The target is an acyloxyacyl hydrolase from Ectothiorhodospira, possibly a single domain of the protein. The site is a stretch of leucine-rich strands, bordered by loops that carry polar and charged side chains.

Target sequence: MHSTKYSHAVRHSALALGLFLAASGAMAQETRCHVGAGIIATGSNLGRLDFQQPVWVGSCDYAAEMNGNRRWETALGYMAHAYPATFLSQSLVFPATGHLNLLLGGALLDRTTGSMGSQINIHAGASLRLGKQLRLVFRHLSNAGIRSPNQGENMLLVDLRFR

The starting design is a helical minibinder of 89 residues: MSFKERLRKAFEKAAELFGDESDENLSEAADALVDLYDYLRDKAGMSEEEAKEIVKIAFNVAGAVFVSLSGKPPTEKLEKLKEEVENLN

Folding the sequences together gives this model.
């Protein structure tokens, strides 16, 4: 029974995400863009992650004029590890301090993998601005146990601002 | 001396080692790490131990980035500073 309900939910979520990204891009203001490289580890125990393999992420954050005060981030990344996949994320940016931003949103994978049984995932993260051009970024993907496997993917990146 | 004060002092020592051109970036990095610690303690409700561990990880990554950008191997003084930060109470 899951295939029919899952298919409708996936299509509606994909359409909603697609429409939201298109609308946000057309109305974006104060855009900042970064290219990042880093390391990725699979697992849920943050104290024992084995960061060995590369990940690359390009990202832009911007203000959507319709809500005035909210910043969003769109990111496109490639996880070049034992469970390779491309993800596209859309997240709210919460400015926790002058240097620290928190991220919470969703991500679409181009496939399911041995670590992530769902193409639709939660995206959570934090960025720490280290200067005008550099930031340290942590990103996490999880399907919240909706579909096995859900081992989790954890990324630690250094980003260089280009816009 | 508090953890935050020792952390700032570690970055001040690093700035002296790397000269004037890096001072502004190192000062901003120290501010960022202090902001992270304060957020974890005050808003996220983490214990001192948990917050210190996360900040130490961020410090080590920031140090590795700085060394990579310099094109030089880490100095003995920088390695000693990294040890001091790792052992902070």
């Amino acid at each position: 029974m899951h295939s029919t309900k899952y298919s409708h939910a996936v299509r509606h979520s994909a359409l909603a995400l697609g429409l939201f990204l298109a609308a946000s891009g057309a109305m974006a203001q104060e855009t900042r863009c970064h290219v990042g490289a880093g390391i990725i580890a699979t697992g849920s125990n943050l104290g024992r992650l084995d960061f060995q393999q590369p990940v690359w992420v390009g990202s832009c954050d911007y203000a959507a004029e319709m809500n005035g005060n909210r910043r969003w981030e769109t990111a496109l990344g490639y996880m070049a590890h034992a469970y390779p996949a491309t993800f596209l994320s859309q997240s709210l940016v919460f400015p926790a301090t002058g240097h620290l931003n928190l991220l919470l949103g969703g991500a679409l994978l181009d496939r399911t993998t041995g670590s992530m049984g769902s193409q639709i995932n939660i995206h959570a993260g934090a960025s720490l601005r280290l200067g005008k051009q550099l930031r340290l970024v942590f990103r996490h993907l999880s399907n919240a146990g909706i579909r096995s496997p859900n081992q989790g993917e954890n990324m630690l990146l250094v980003d260089l601002r280009f816009r | 001396m508090s953890f935050k004060e020792r952390l700032r002092k570690a970055f001040e020592k690093a700035a002296e080692l790397f000269g004037d051109e890096s001072d502004e970036n190192l000062s901003e990095a120290a501010d960022a790490l202090v902001d992270l610690y304060d957020y974890l303690r005050d808003k996220a409700g983490m214990s001192e131990e948990e917050a210190k561990e996360i900040v130490k990880i961020a410090f080590n990554v920031a140090g590795a980035v700085f060394v990579s950008l310099s094109g030089k191997p880490p100095t003995e003084k920088l390695e000693k500073l990294k040890e001091e930060v790792e052992n902070l109470n």

All structures and binding changes here are computed predictions, not laboratory measurements. Residues numbered 96 and above are the target's, and lower numbers are the binder's.

The first change is D35E, in the binder's second helix. The starting design has no reliable placement on the target, so Asp35 has no known partners. Predicted binding is stronger, and this becomes the running best. Glu35 lies against Thr97 and His99 and hydrogen-bonds to both, as well as to the backbone at Gly98 and His99. The extra methylene probably lets the carboxylate reach this loop.

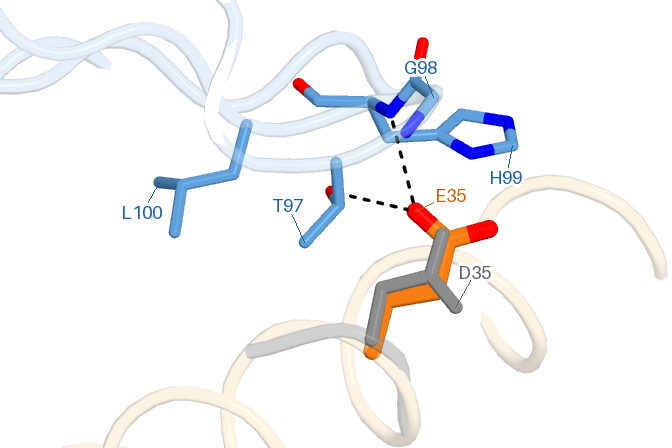
D35E beside Thr97, Gly98 and His99, with the old side chain gray, the new one orange and target residues blue. These views use one predicted model apiece and draw its polar contacts as dashes; the text goes by what most predictions agree on, which may be fewer bonds.

Y39F + V61I alters Tyr39, which rests on Ala96, Thr97, Leu100 and Leu102, and third-helix Val61, which meets Leu136. Predicted affinity increases, and both changes are kept. Phe39 retains Ala96 and Leu100, and Ile61 still meets Leu136. Dropping a hydroxyl and adding a methyl may both suit this nonpolar surface, though their effects cannot be separated.

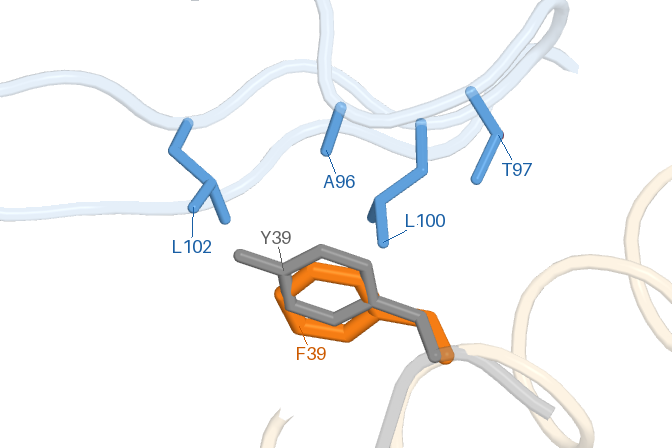
Y39F with Ala96, Thr97, Leu100 and Leu102.

A32H replaces a second-helix alanine nestled against His99 and Leu128. The design is expected to be a much weaker binder. It has no dependable position on the target, plausibly because an imidazole ring cannot fit where a methyl group did.

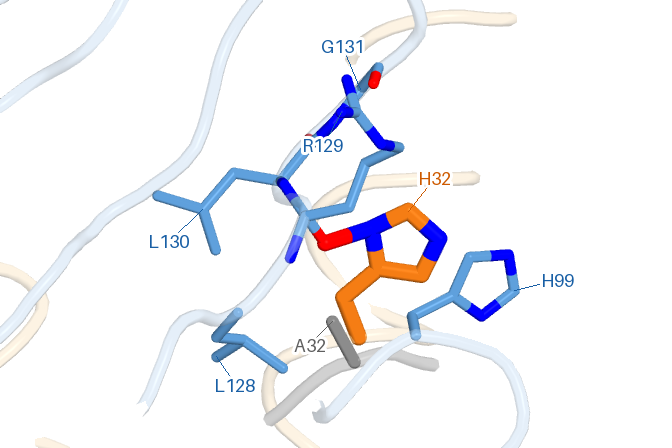
A32H with His99, Leu128 and Leu130.

A32D puts an acid in the same spot, by His99 and Leu128. Predicted affinity is far lower, and the placement is again uncertain. Aspartate would add bulk and bury a charge beside leucine. Together, the two substitutions suggest a tight space suited to a small, nonpolar residue.

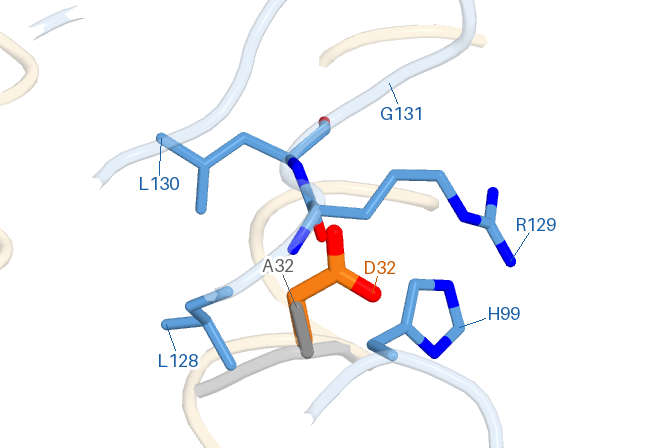
A32D laid onto the earlier design's pose, near His99 and Leu128.

E24A + E35K changes Glu24, which has no consistent partner at this stage, and Glu35, with its hydrogen bonds to the Thr97–His99 loop. The pair is predicted to weaken binding greatly, and no clear binding arrangement remains. Lysine is the likelier cause, since its amine cannot accept hydrogen bonds as a carboxylate does.

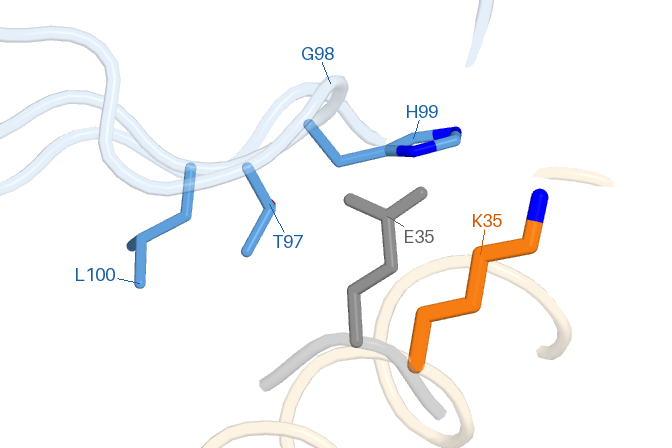
E35K with Thr97, Gly98 and His99.

In F18L + V65A, first-helix Phe18 lies off the interface, while third-helix Val65 touches Leu134 and Val158. Predicted affinity is higher, and the pair joins the running best. Leu18 stays off the interface and Ala65 keeps only Leu134, but Phe66 now reaches Leu130 and Leu69 reaches Leu160. A smaller residue at 65 may let the helix settle closer, although Leu18 could also contribute from within the binder.

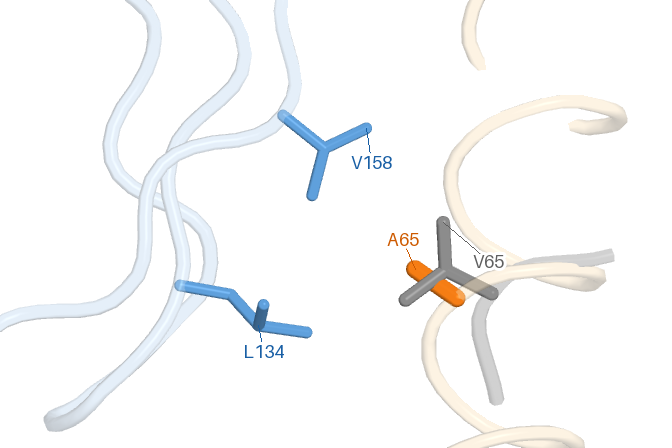
V65A with Leu134 and Val158.

A29N + L33P + E35K + A65D replaces Ala29 on Leu130, Leu33 at the fringe of Leu128, Glu35 at the Thr97–His99 loop and Ala65 on Leu134. Predicted binding is far weaker, with no trustworthy placement. Several causes are plausible: proline disrupts helices, lysine removes the carboxylate at 35, and asparagine and aspartate bring polar groups against leucines.

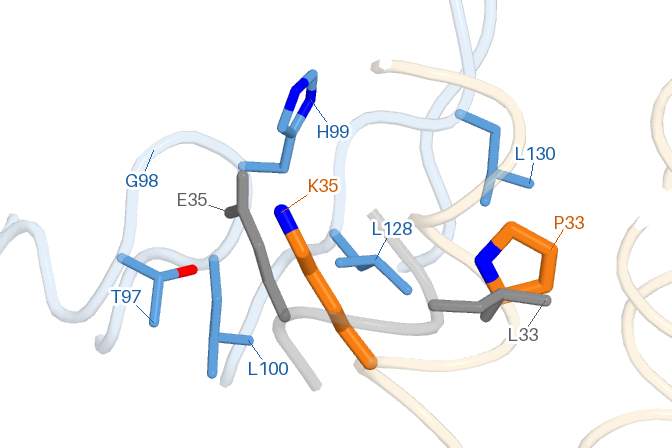
E35K and L33P with Thr97, His99, Leu128 and Leu130.

E24K + A65E changes Glu24, which in the running best forms a salt bridge with Lys132, and Ala65, which touches Leu134. Predicted affinity decreases sharply. Lys24 finds no lasting partner, Glu65 lies against Leu134 and Val158, and Leu69 loses Leu134 and Leu160. Both changes look unfavorable, as one sets like charges near each other and the other puts a long acid on a hydrophobic patch.

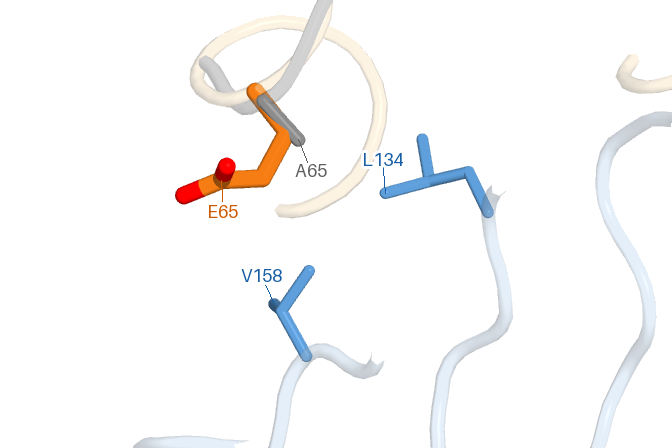
A65E with Leu134 and Val158.

E48P + P73N involves Glu48 in the third helix and Pro73 in a loop, neither in regular contact with the target. Predicted binding is essentially unchanged, so the running best stands. The new residues also stay clear of the target, which fits the outcome, and Leu69 loses Leu134 at no evident cost.

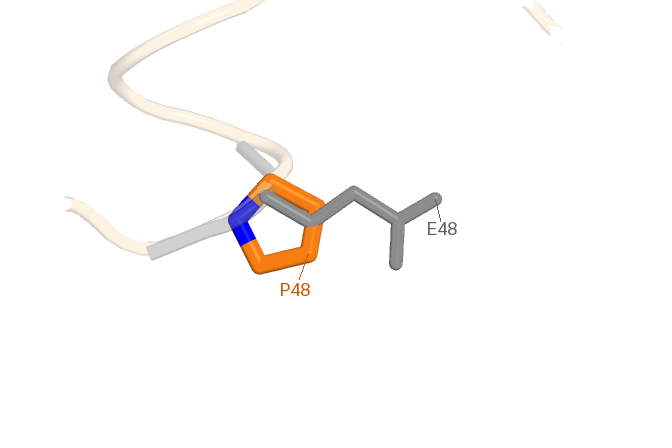
E48P, with no target residue close enough to be drawn.

E28G + E35I replaces two second-helix glutamates. Glu28 forms a salt bridge with Arg129, hydrogen-bonds to His99 and lies against His99 and Gly131, while Glu35 holds the Thr97–His99 loop. This design is expected to be a far weaker binder, and its position becomes uncertain. Neither new residue offers side-chain hydrogen bonds, and glycine may also loosen the helix.

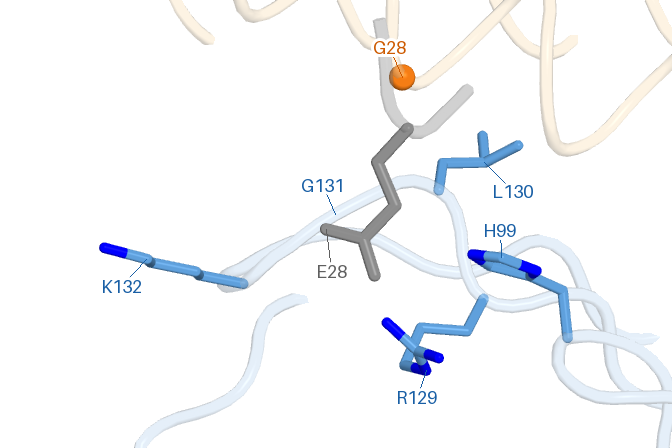
E28G laid onto the earlier design's pose, near His99, Arg129 and Gly131.

A29V + L33V alters Ala29, against Leu130, and Leu33, which grazes Leu128. Predicted affinity falls steeply. The valines keep those same partners, but Glu28 loses Gly131 and Phe66 loses Leu130. Added bulk at 29 may shift the neighboring side chains off the target, and valine's branching close to the backbone suits a helix poorly.

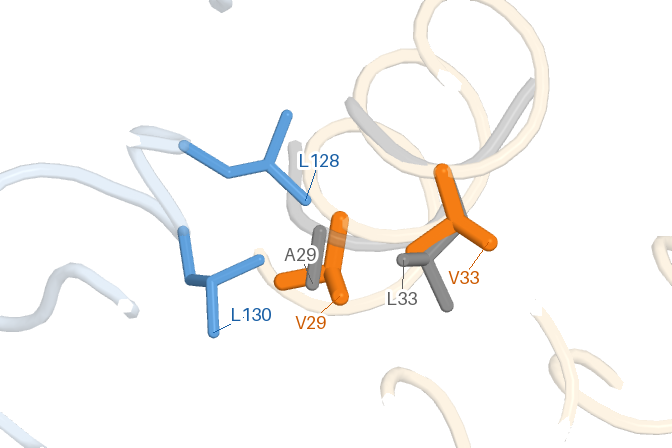
A29V and L33V with Leu128 and Leu130.

E28L + F39W changes Glu28, the partner of Arg129, His99 and Gly131, and Phe39, which now covers Ala96, Thr97 and Leu100. The combination is predicted to weaken binding substantially. Leu28 touches Gly131 and hydrogen-bonds to His99 through its own backbone, but the salt bridge is gone. Trp39 adds Leu102, and Glu24 leans on Lys132. These extra contacts may not repay the lost charge pair, or the indole may be too large.

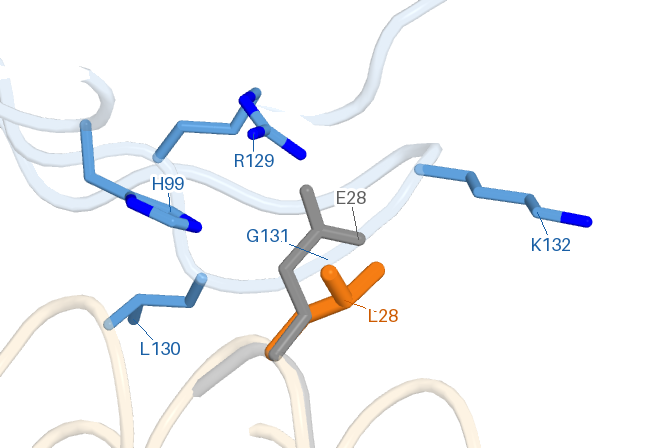
E28L with His99, Arg129 and Gly131.

F39I + F66L swaps two aromatic rings for aliphatic chains: Phe39 over Ala96, Thr97 and Leu100, and Phe66 over Leu130 and Leu134. Predicted binding is much weaker, and the binder has no settled placement. Both replacements are hydrophobic, so the size or flat shape of at least one ring probably matters.

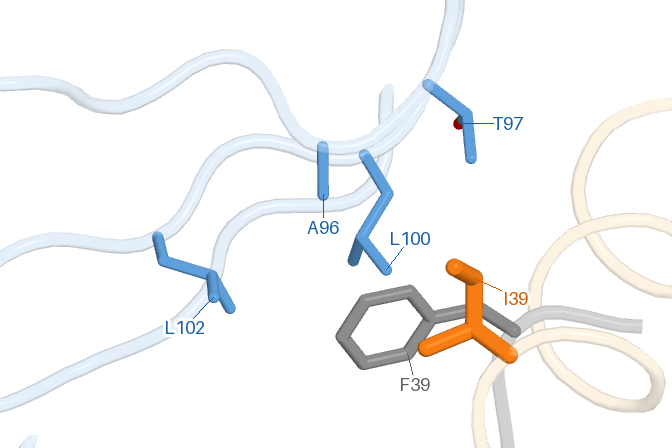
F39I with Ala96, Thr97, Leu100 and Leu102.

A58P + F66L pairs the same change at Phe66, on Leu130 and Leu134, with one at Ala58, which only brushes Leu136. Predicted affinity is much lower. Pro58 meets Leu128, Leu66 loses Leu130 and scarcely reaches Leu134, and Leu69 slips off Leu134. Leucine seems too small to span both of the ring's partners, though a proline in the third helix could also be responsible.

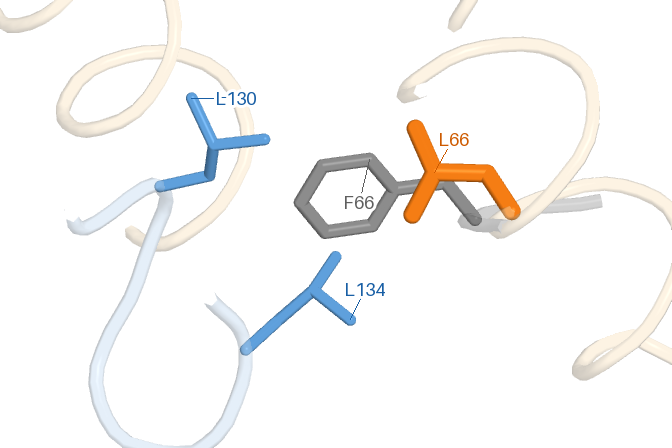
F66L with Leu130 and Leu134.

E35S + A65V shortens Glu35, bonded to the Thr97–His99 loop, and restores valine in place of Ala65, on Leu134. Predicted affinity decreases markedly. Ser35 touches and hydrogen-bonds to Thr97 alone, apparently too short for the rest of the loop. Val65 regains Val158, but Phe66 loses Leu130 and Leu69 loses Leu134 and Leu160. This reverses the gains that accompanied alanine, supporting the idea that valine props the helix away.

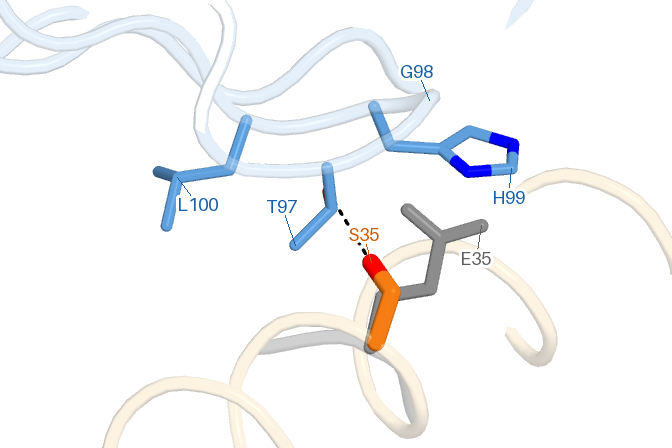
E35S with Thr97, Gly98 and His99.

E28Q + A65P removes the charge of Glu28, beside Arg129, His99 and Gly131, and replaces Ala65, beside Leu134. The result is expected to be a much weaker binder. Gln28 stays against Gly131, but trades the salt bridge for a hydrogen bond to Arg129 and loses His99. Pro65 touches Leu134 and Val158. The missing charge, a distorted helix or both could explain the drop.

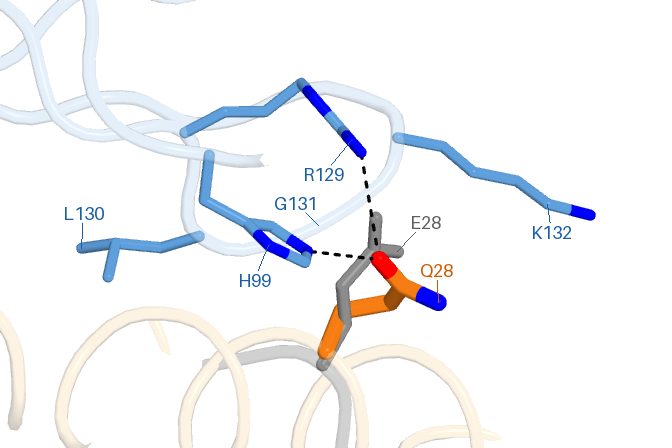
E28Q with His99, Arg129 and Gly131.

N25D + A64D introduces acids at second-helix Asn25, which skims Leu130, Gly131 and Lys132, and at Ala64, which has no regular target partner. The pair is predicted to strengthen binding and is carried forward. Asp25 hydrogen-bonds to the backbone of Lys132, while Asp64 remains off the interface. Asp25 is the likelier contributor, since a carboxylate is a good acceptor and complements this basic loop, but it is not tested alone.

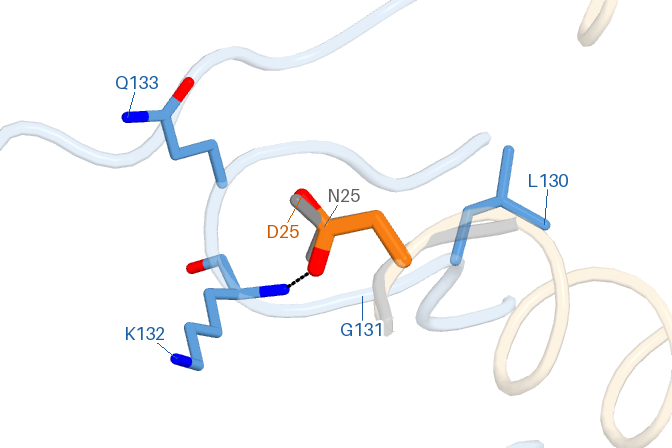
N25D with Leu130, Gly131 and Lys132.

A14L + D42E + E48P + E83R makes a change in each of the four helices, all at residues without sustained target contact. Predicted binding is stronger, and these changes are kept. None of the new residues engages the target consistently. Asp25 gains contact with Gly131, while Glu28 lets go of His99. The contacts do not explain the gain, which may come indirectly from the binder's own fold.

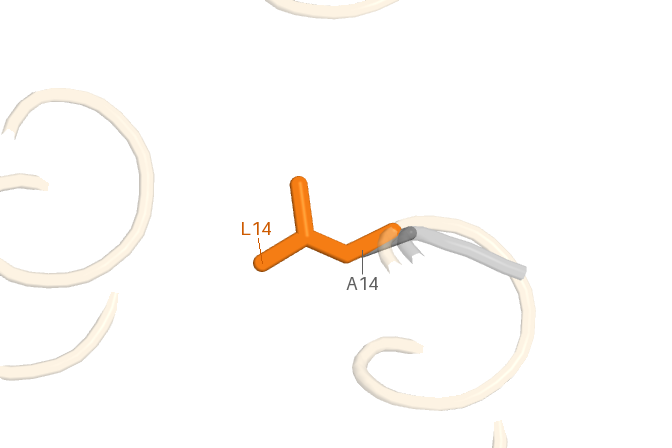
A14L, with no target residue close enough to be drawn.

That design is the overall best, with a confidently modelled interface and far stronger predicted binding than the start. It carries A14L + F18L + N25D + D35E + Y39F + D42E + E48P + V61I + A64D + V65A + E83R.

Final sequence: MSFKERLRKAFEKLAELLGDESDEDLSEAADALVELYDFLREKAGMSPEEAKEIVKIAFNIAGDAFVSLSGKPPTEKLEKLKREVENLN

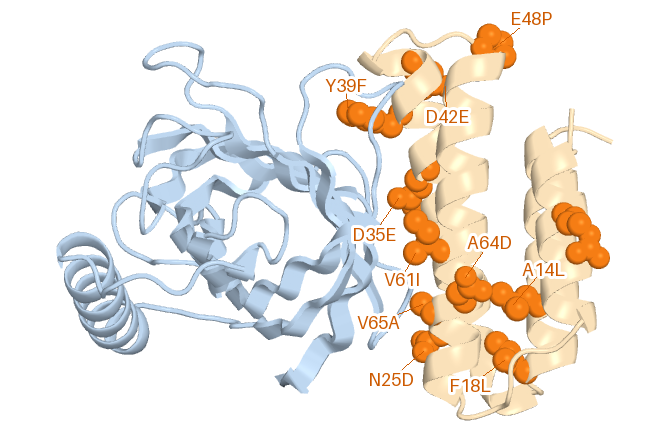
The final complex, with the target pale blue, the binder pale orange and the side chains that differ from the start as orange spheres.

The predictions favor a binder that lays two helices across the target's nonpolar strands and holds the bordering loops with acids. Glutamate at 35 has the reach to hydrogen-bond to the Thr97–His99 loop, and it is the one improvement made by a single change. At the other loop, Glu28 pairs with Arg129, Glu24 pairs with Lys132, and Asp25 binds the Lys132 backbone.

Between the loops, small residues appear to allow a close fit: Ala32 against His99 and Leu128, Ala29 against Leu130, and Ala65, which in the final model rests on Val158. Larger hydrophobic side chains cover the surface around them. Phe39 lies over Ala96, Leu100 and Leu102, Leu36 over Leu100 and Leu128, Ile61 over Leu136 and Leu156, Phe66 over Leu130 and Leu134, and Leu69 over Gln133 and Leu134.

The predictions most clearly disfavor bulk or charge at 32. On the less direct evidence of combined changes, they also argue against neutralizing or reversing the interface acids, enlarging 29 or 65, replacing either phenylalanine, and placing proline within the helical stretches that touch the target.